# A helical minibinder for bacterial glutaredoxin arsenate reductase

The starting design was a 73-residue minibinder that laid two helices against a surface of bacterial glutaredoxin arsenate reductase made mostly of loops. All structures and outcomes described here were predicted by a model, and none came from experiment.

Target sequence: MKYKVAFVCVHNSCRSQMAEGWAKKLGGDIFEVYSAGTEKYPEVKPLAVQVMEEVGVDMSEHKPKLISDIPEVLDILITMGCNVTCPFVPNKHKEDWGLVDPSGGSIDDFRKTRDVIKRKVEELIERVKNGELLLN

Starting binder sequence: SELERELRAILRELAAMYREQERHRREQMGLYESGELPKPQFKRYLRGLRAFLRMLMERAARARRDYRRRAAQ

A model of the two together, with the target as the first chain:
């Protein structure tokens, strides 16, 4: 059985997309992975695509999505800093990662965000595999 | 007994999930009433909430059935 995990930020154009990419690559055996935003945005940020491709994560089919495009109930909900104004999806476990939005910054800012997200995804996978979350 | 402690722990965790969802329901209702959450999104949230609460009740019932079965062995 795979757990439904969704990564959410405002536009689903950078942070939540990088998280989707990492979670599919590193945790595809245990996760059914989704991402979404609370507001429309036309495309995934080119720099986000670029820095993920540098580390072998293919983002070519990724596109910004809305909360209405993901399941109505989740096992895990991860917000990337959109806190109380973010539409809520009922879930068994919720975390806010509170990540800095690298938009408008340098490619190095995007790389730093990419690497922080990788570490957080790895830690999440480990916590799930160790039974540390009440998901069943 | 150990079986009783296991059941109580499961039910305590499910109660905590219920309380968290009730807090979020109040927040979502407030956003809807203020106009910050459009009606279609609020209705979608309510559908998900109903399904989630049904799942909590089913998990509680399953935990109680498993306890009774194991205690009878």
């Amino acid at each position: 059985m795979k757990y439904k995990v969704a990564f959410v930020c405002v536009h689903n154009s950078c942070r939540s997309q990088m998280a989707e990419g990492w979670a599919k690559k590193l945790g595809g055996d245990i996760f059914e992975v989704y991402s979404a935003g609370t507001e429309k945005y036309p495309e995934v940020k080119p720099l986000a695509v670029q820095v993920m491709e540098e580390v072998g994560v293919d983002m070519s089919e990724h596109k910004p999505k809305l909360i209405s495009d993901i399941p109505e109930v989740l096992d895990i909900l991860i917000t990337m800093g959109c806190n109380v104004t973010c539409p809520f999806v009922p879930n068994k476990h919720k975390e806010d990662w509170g990540l800095v939005d690298p938009s408008g910054g340098s490619i190095d800012d995007f790389r730093k965000t990419r690497d922080v997200i990788k570490r957080k995804v790895e830690e999440l996978i480990e916590r799930v595999k160790n039974g540390e979350l009440l998901l069943n | 007994s150990e079986l009783e402690r296991e059941l109580r722990a499961i039910l305590r965790e499910l109660a905590a999930m219920y309380r968290e969802q009730e807090r979020h329901r109040r927040e979502q209702m407030g956003l809807y009433e203020s106009g910050e959450l459009p009606k279609p999104q609020f209705k979608r949230y309510l559908r998900g909430l109903r399904a989630f609460l049904r799942m909590l009740m089913e998990r509680a019932a399953r935990a109680r059935r498993d306890y009774r079965r194991r205690a009878a062995q």

On the binder's first helix, Glu13 and Met17 met target Leu134, while Gln21, His24 and Gln28 gathered around target Phe88. On its second helix, Arg44 and Arg47 formed salt bridges with target Glu72, and Tyr45 rested on target Phe88 and Pro90. Farther along, binder Phe52, Met55 and Arg59 lay by target Lys92. Each candidate was made from the best design so far, called the template.

## The central loops and the flank at Leu134

The predicted interface for Gly48Lys was worse than that of the template. The glycine, on the second helix, had only grazed target Glu72, Val73 and Pro90, and the candidate could not be placed reliably. Although lysine could in principle pair with the glutamate, there was probably too little room for it.

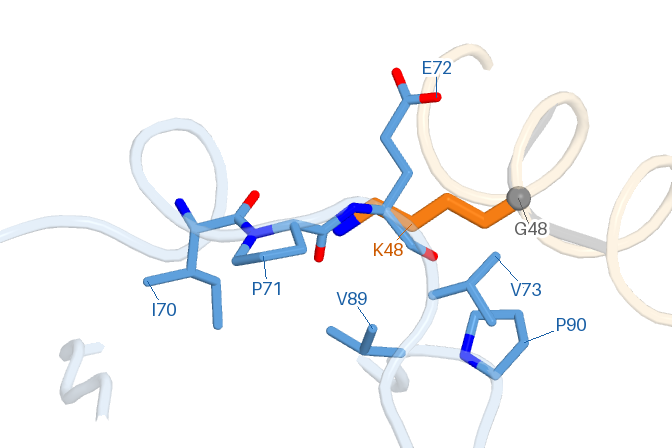
Gly48Lys laid onto the earlier pose near target Glu72, Val73 and Pro90, with the old residue gray, the new one orange and target residues blue. Only one of the repeated predictions is pictured each time, with dashes for its possible hydrogen bonds; the text counts only contacts that most of the models share.

With Tyr45Val, predicted affinity decreased. The tyrosine had spanned target Phe88 and Pro90, and without it no dependable pose emerged. Aromatic rings pack well against both phenylalanine and proline, and a short, branched valine probably could not cover the pair.

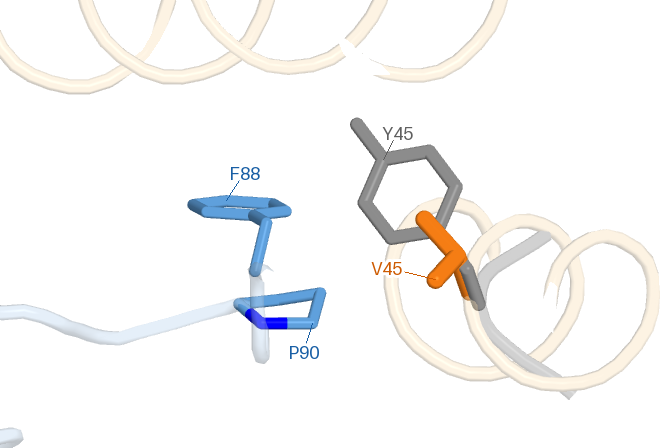
Tyr45Val beside target Phe88 and Pro90.

Calculations indicated that Glu13Leu was roughly neutral toward complex formation, and it was not retained. Leucine packed against target Leu134 as glutamate had, while binder Met17 lost its contact with that residue and binder Gln21 lost target Phe88. A more hydrophobic side chain brought no evident net gain.

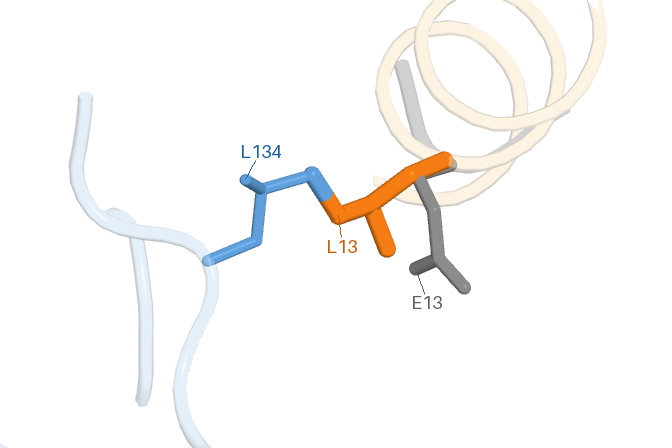
Glu13Leu beside target Leu134.

Arg44Ser appeared detrimental to predicted binding. The arginine had lain against target Ser68 and Glu72, forming a salt bridge with the latter and a hydrogen bond to the backbone of target Ile70. The candidate had no well-defined pose, plausibly because serine is uncharged and too short to make these links.

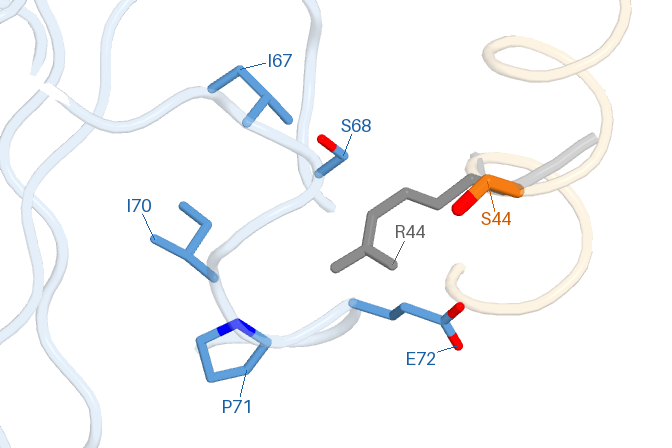
Arg44Ser laid onto the earlier pose near target Ser68, Ile70 and Glu72.

The modelled interface for Gln21Tyr was poorer than the template's. Glutamine had touched target Phe88, whereas the tyrosine candidate could not be positioned with confidence. That contact had vanished without evident cost in Glu13Leu, so the bulk of the new ring may have been the difficulty.

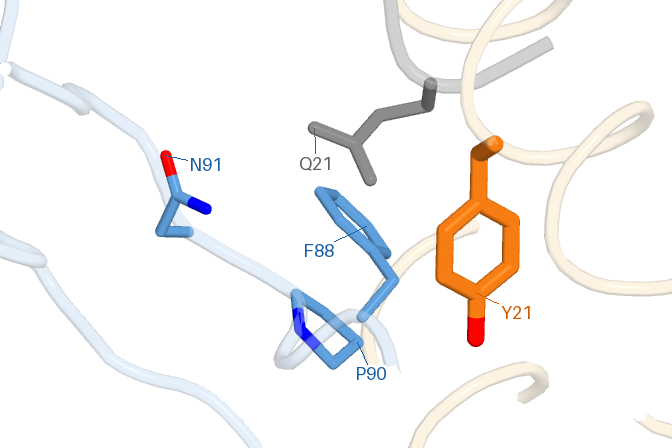
Gln21Tyr near target Phe88, Pro90 and Asn91.

## Lys92 and the target's C-terminus

With Arg59Met, predicted affinity increased greatly, and this candidate became the template. Arginine had contacted target Asn136 and hydrogen-bonded to its backbone, but had also held a positive charge close to target Lys92. Methionine gave up the hydrogen bond and packed against target Lys92, Leu134, Leu135 and Asn136. Elsewhere, binder Leu14 gained contact with target Leu134, and binder Met55 with target Val73. The edit probably both relieved charge repulsion and supplied a flexible, nonpolar partner for the two leucines.

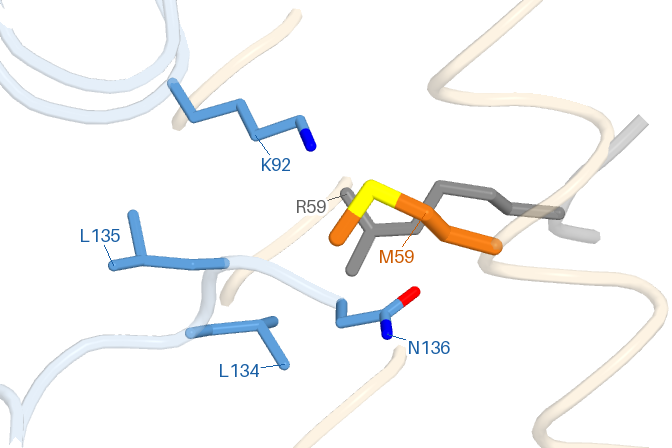
Arg59Met among target Lys92, Leu134, Leu135 and Asn136.

## The second helix over Glu72 and Pro90

Calculations indicated that Gly48Tyr strongly disfavored complex formation. Where glycine had skimmed target Glu72, Val73 and Pro90, tyrosine left the binder without a reliable placement. As with lysine, the likely cause was crowding where the helix passed close to the target.

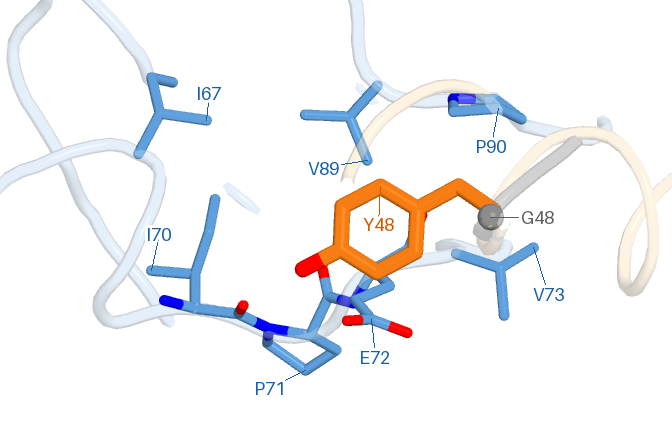
Gly48Tyr laid onto the earlier pose near target Glu72, Val73 and Pro90.

Arg44Phe appeared harmful to modelled binding. The ring packed against target Ile67, Ser68 and Glu72 but could make neither arginine's salt bridge nor its backbone hydrogen bond. Binder Gln21 also lost its contact with target Phe88 and a hydrogen bond to the backbone of target Asn91. Together with the serine result, this suggested that position 44 needed polar reach as well as packing.

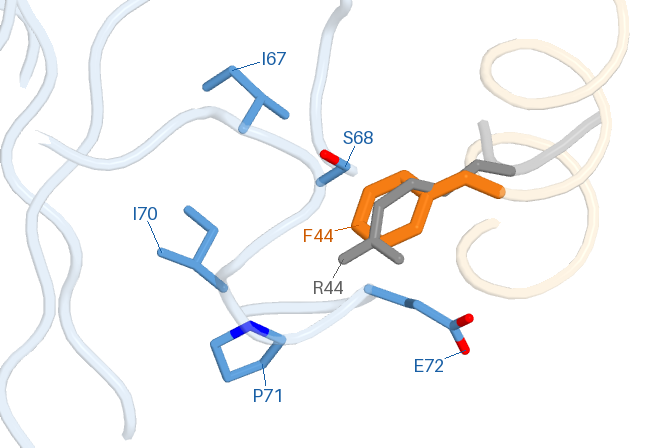
Arg44Phe beside target Ile67, Ser68, Ile70 and Glu72.

The predicted interface for Leu49Phe was far better than the template's, and the edit was carried forward with Arg59Met. Both leucine and phenylalanine only brushed target Pro90. Binder Ile10 gained contact with target Leu134, while binder Phe52 lost target Lys92. These changes did not explain so large a gain, although the ring may have altered how the binder's helices packed together.

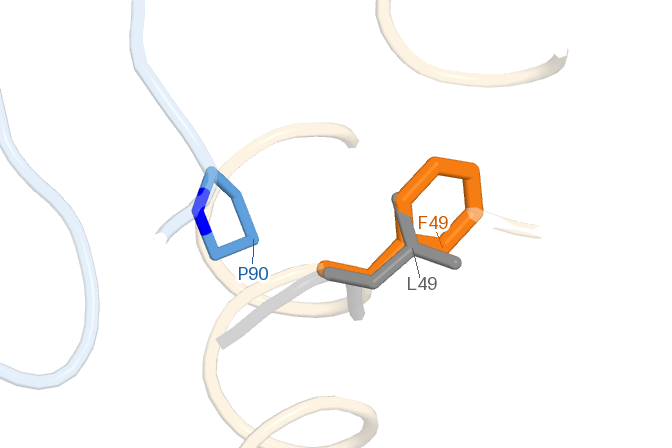
Leu49Phe near target Pro90.

With Arg47Lys, computed affinity fell below that of the new template. Lysine kept both the packing and the salt bridge with target Glu72, and binder Arg44 added a hydrogen bond to the backbone of target Ser68. The contacts left the decline unexplained, though arginine's broad guanidinium group may suit this carboxylate better than a single amino group does.

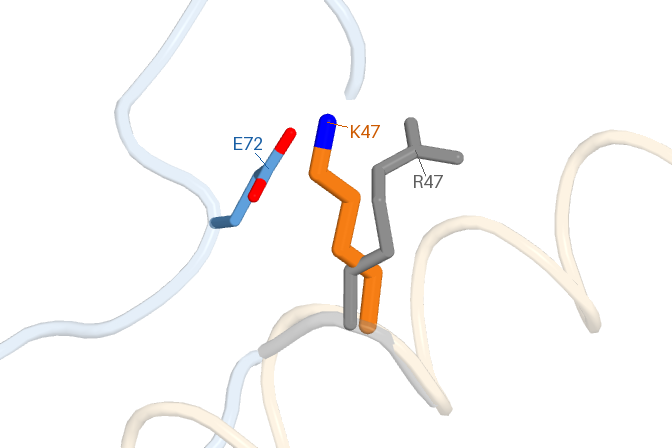
Arg47Lys beside target Glu72.

Phe52Ile was calculated to disfavor complex formation strongly. In this template, phenylalanine packed only against target Asn91, whereas isoleucine also met target Val73, Pro90 and Lys92. Binder Ile10, however, lost target Leu134. Touching more residues did not make a better design, perhaps because the flat ring had helped to hold the surrounding binder in shape.

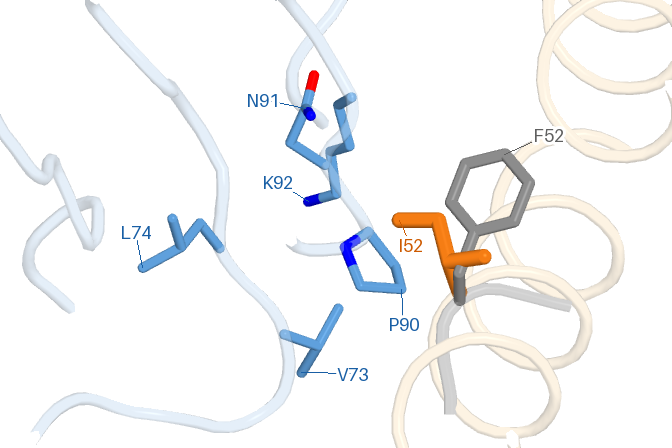
Phe52Ile among target Val73, Pro90, Asn91 and Lys92.

Tyr45Trp appeared detrimental to predicted binding. Tryptophan stayed on target Pro90 but lost the contact that tyrosine had made with target Phe88. Since a smaller and a larger side chain had both fared worse, this site seemed to favor tyrosine's particular fit.

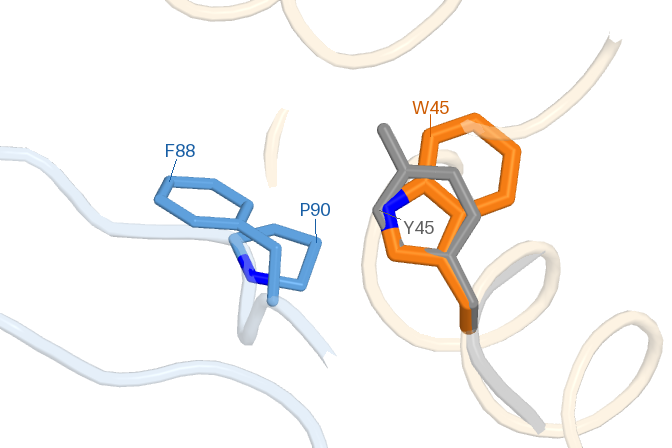
Tyr45Trp beside target Phe88 and Pro90.

The computed interface for Arg47Glu was worse than the template's. A salt bridge with target Glu72 gave way to two neighboring negative charges, which probably repelled each other. Binder Arg44 lost its own bridge to that glutamate while gaining a hydrogen bond to the backbone of target Ser68, and binder Ile10 left target Leu134.

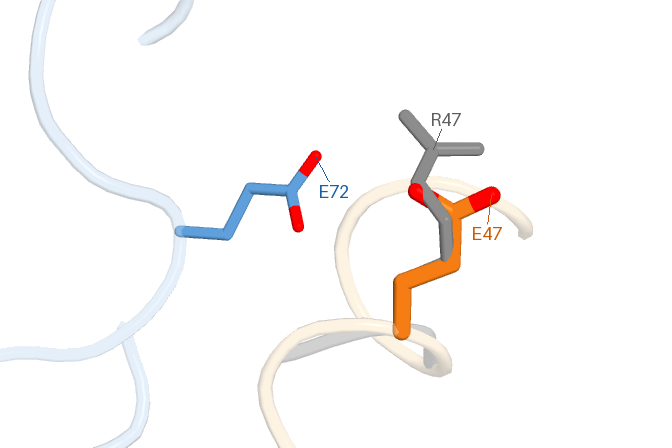
Arg47Glu beside target Glu72.

## Both helices, from Phe88 to the target's tail

With Met17Ile, predicted affinity decreased. Methionine had reached both target Lys92 and Leu134, but the shorter, branched isoleucine kept only the lysine. Reduced reach may have contributed, although the same contact had disappeared in Glu13Leu without a net penalty.

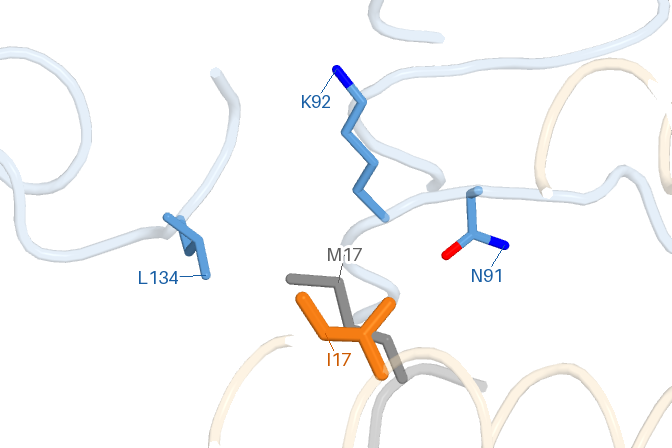
Met17Ile near target Lys92 and Leu134.

Calculations indicated that Gly48Leu disfavored complex formation. Glycine's glancing contacts gave way to packing against target Glu72, Phe88 and Pro90, and the binder shifted. Its Phe52, Met55 and Arg62 gained target Phe88, Asn91 and Asn136, respectively. On the first helix, Met17 lost target Leu134, His24 lost target Phe88, and Gln21 lost its hydrogen bond to target Asn91. Making room for a side chain here apparently pushed the binder into a poorer position.

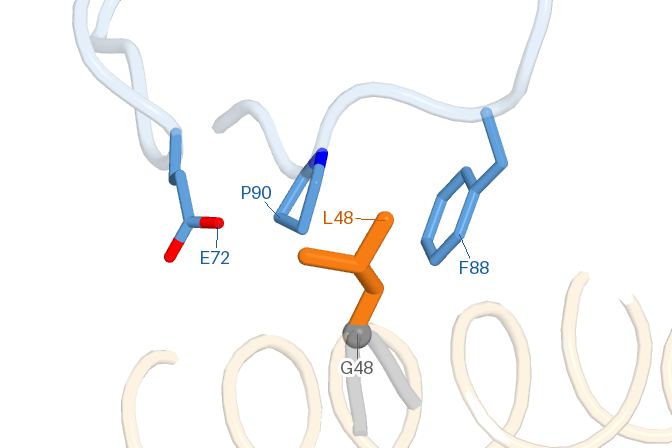
Gly48Leu near target Glu72, Phe88 and Pro90, with the old binder laid onto the new pose.

Leu14Trp appeared highly detrimental to modelled binding. Leucine had rested against target Leu134, whereas tryptophan met target Asn136 instead, and binder Ile10 also lost hold of the target leucine. The indole was probably too large for this compact hydrophobic cluster.

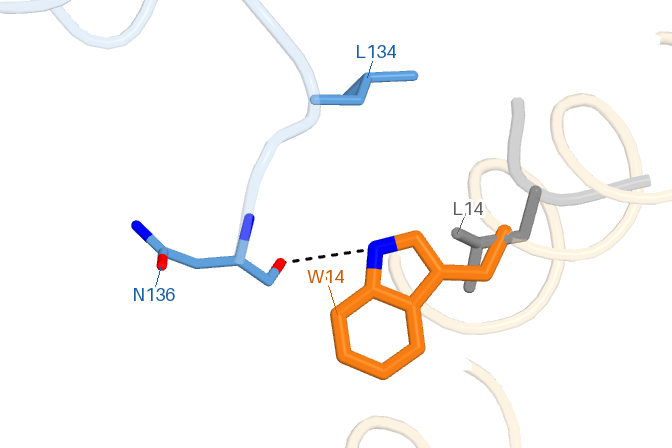
Leu14Trp near target Leu134 and Asn136.

The predicted interface for His24Gly was about equal to that of the template, which stayed unchanged. Histidine had leaned on target Phe88, and glycine made no lasting target contact. Binder Arg44 gained a hydrogen bond to the backbone of target Ser68. The histidine seemed dispensable, perhaps because other binder residues still surrounded the target ring.

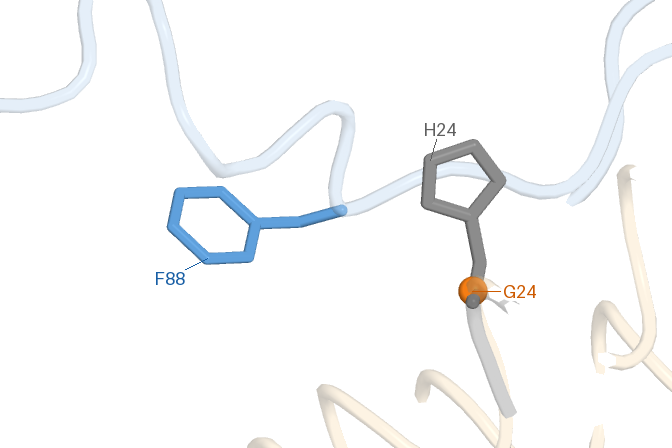
His24Gly near target Phe88.

With Phe52Tyr, predicted affinity dropped sharply. Phenylalanine had lain against target Asn91, and adding a single hydroxyl left no trustworthy pose. That group may have lacked either space or a hydrogen-bonding partner, consistent with the strict shape preference suggested by isoleucine.

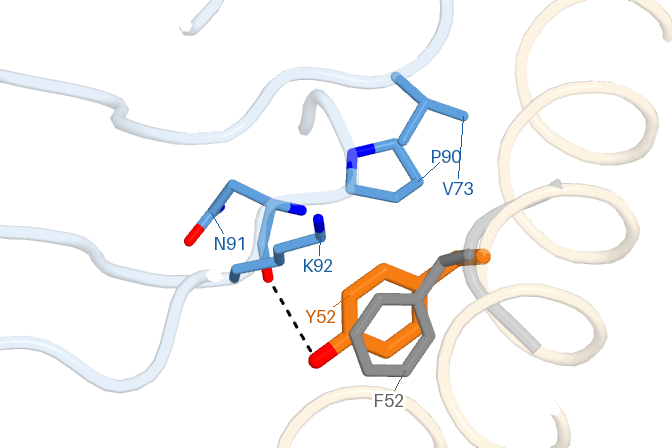
Phe52Tyr among target Val73, Pro90, Asn91 and Lys92.

Met17His was calculated to disfavor complex formation by a wide margin. Methionine had packed against target Lys92 and Leu134, and histidine scarcely reached either. A rigid, polar ring was probably an even poorer substitute than isoleucine for a flexible, nonpolar chain.

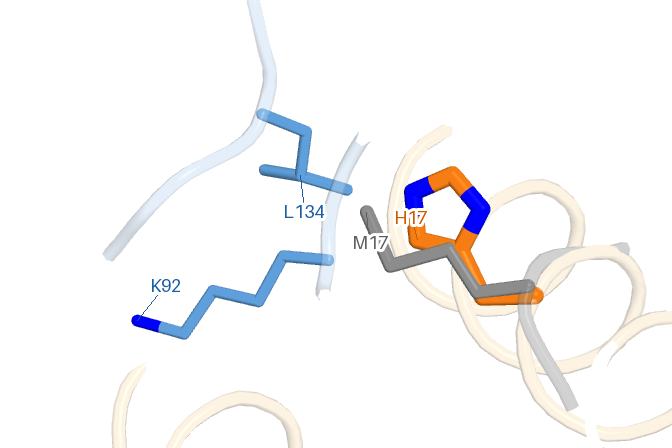
Met17His near target Lys92 and Leu134.

## The whole interface

The best design carried Leu49Phe/Arg59Met. It was predicted to be far better than the starting design, and its interface was modelled with confidence.

Final binder sequence: SELERELRAILRELAAMYREQERHRREQMGLYESGELPKPQFKRYLRGFRAFLRMLMEMAARARRDYRRRAAQ

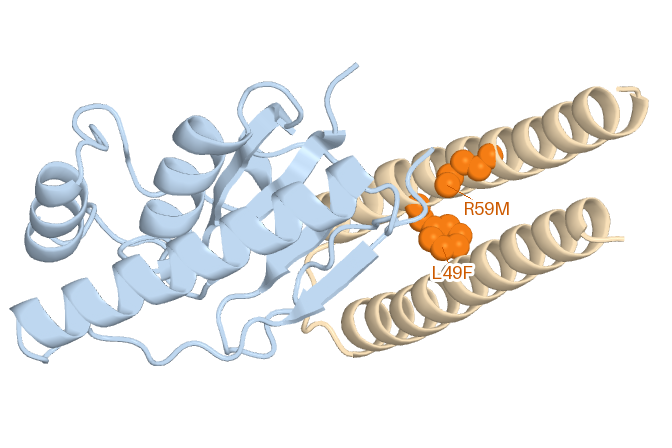
The final complex, with the target pale blue, the binder pale orange and the Leu49Phe/Arg59Met side chains as orange spheres.

The predictions favored a binder that offered nonpolar side chains to target Lys92 and the C-terminal leucines. Binder Met59 and Met17 each reached both the lysine and target Leu134, with binder Ile10 and Leu14 adding to the cluster. At target Glu72, they favored arginine at binder positions 44 and 47. Between these regions, they preferred binder Tyr45 across target Phe88 and Pro90, glycine at the close approach of position 48, and phenylalanine at 49 and 52, although direct contacts did not account for either phenylalanine's advantage.

The predictions argued against arginine facing target Lys92 from position 59, a negative charge facing target Glu72, and bulky side chains at binder position 48. They also disfavored tryptophan at 14, isoleucine or histidine at 17, and tyrosine at 21. Binder positions 13 and 24 each tolerated the one edit tried, whereas even conservative replacements at 45, 47 and 52 weakened predicted binding.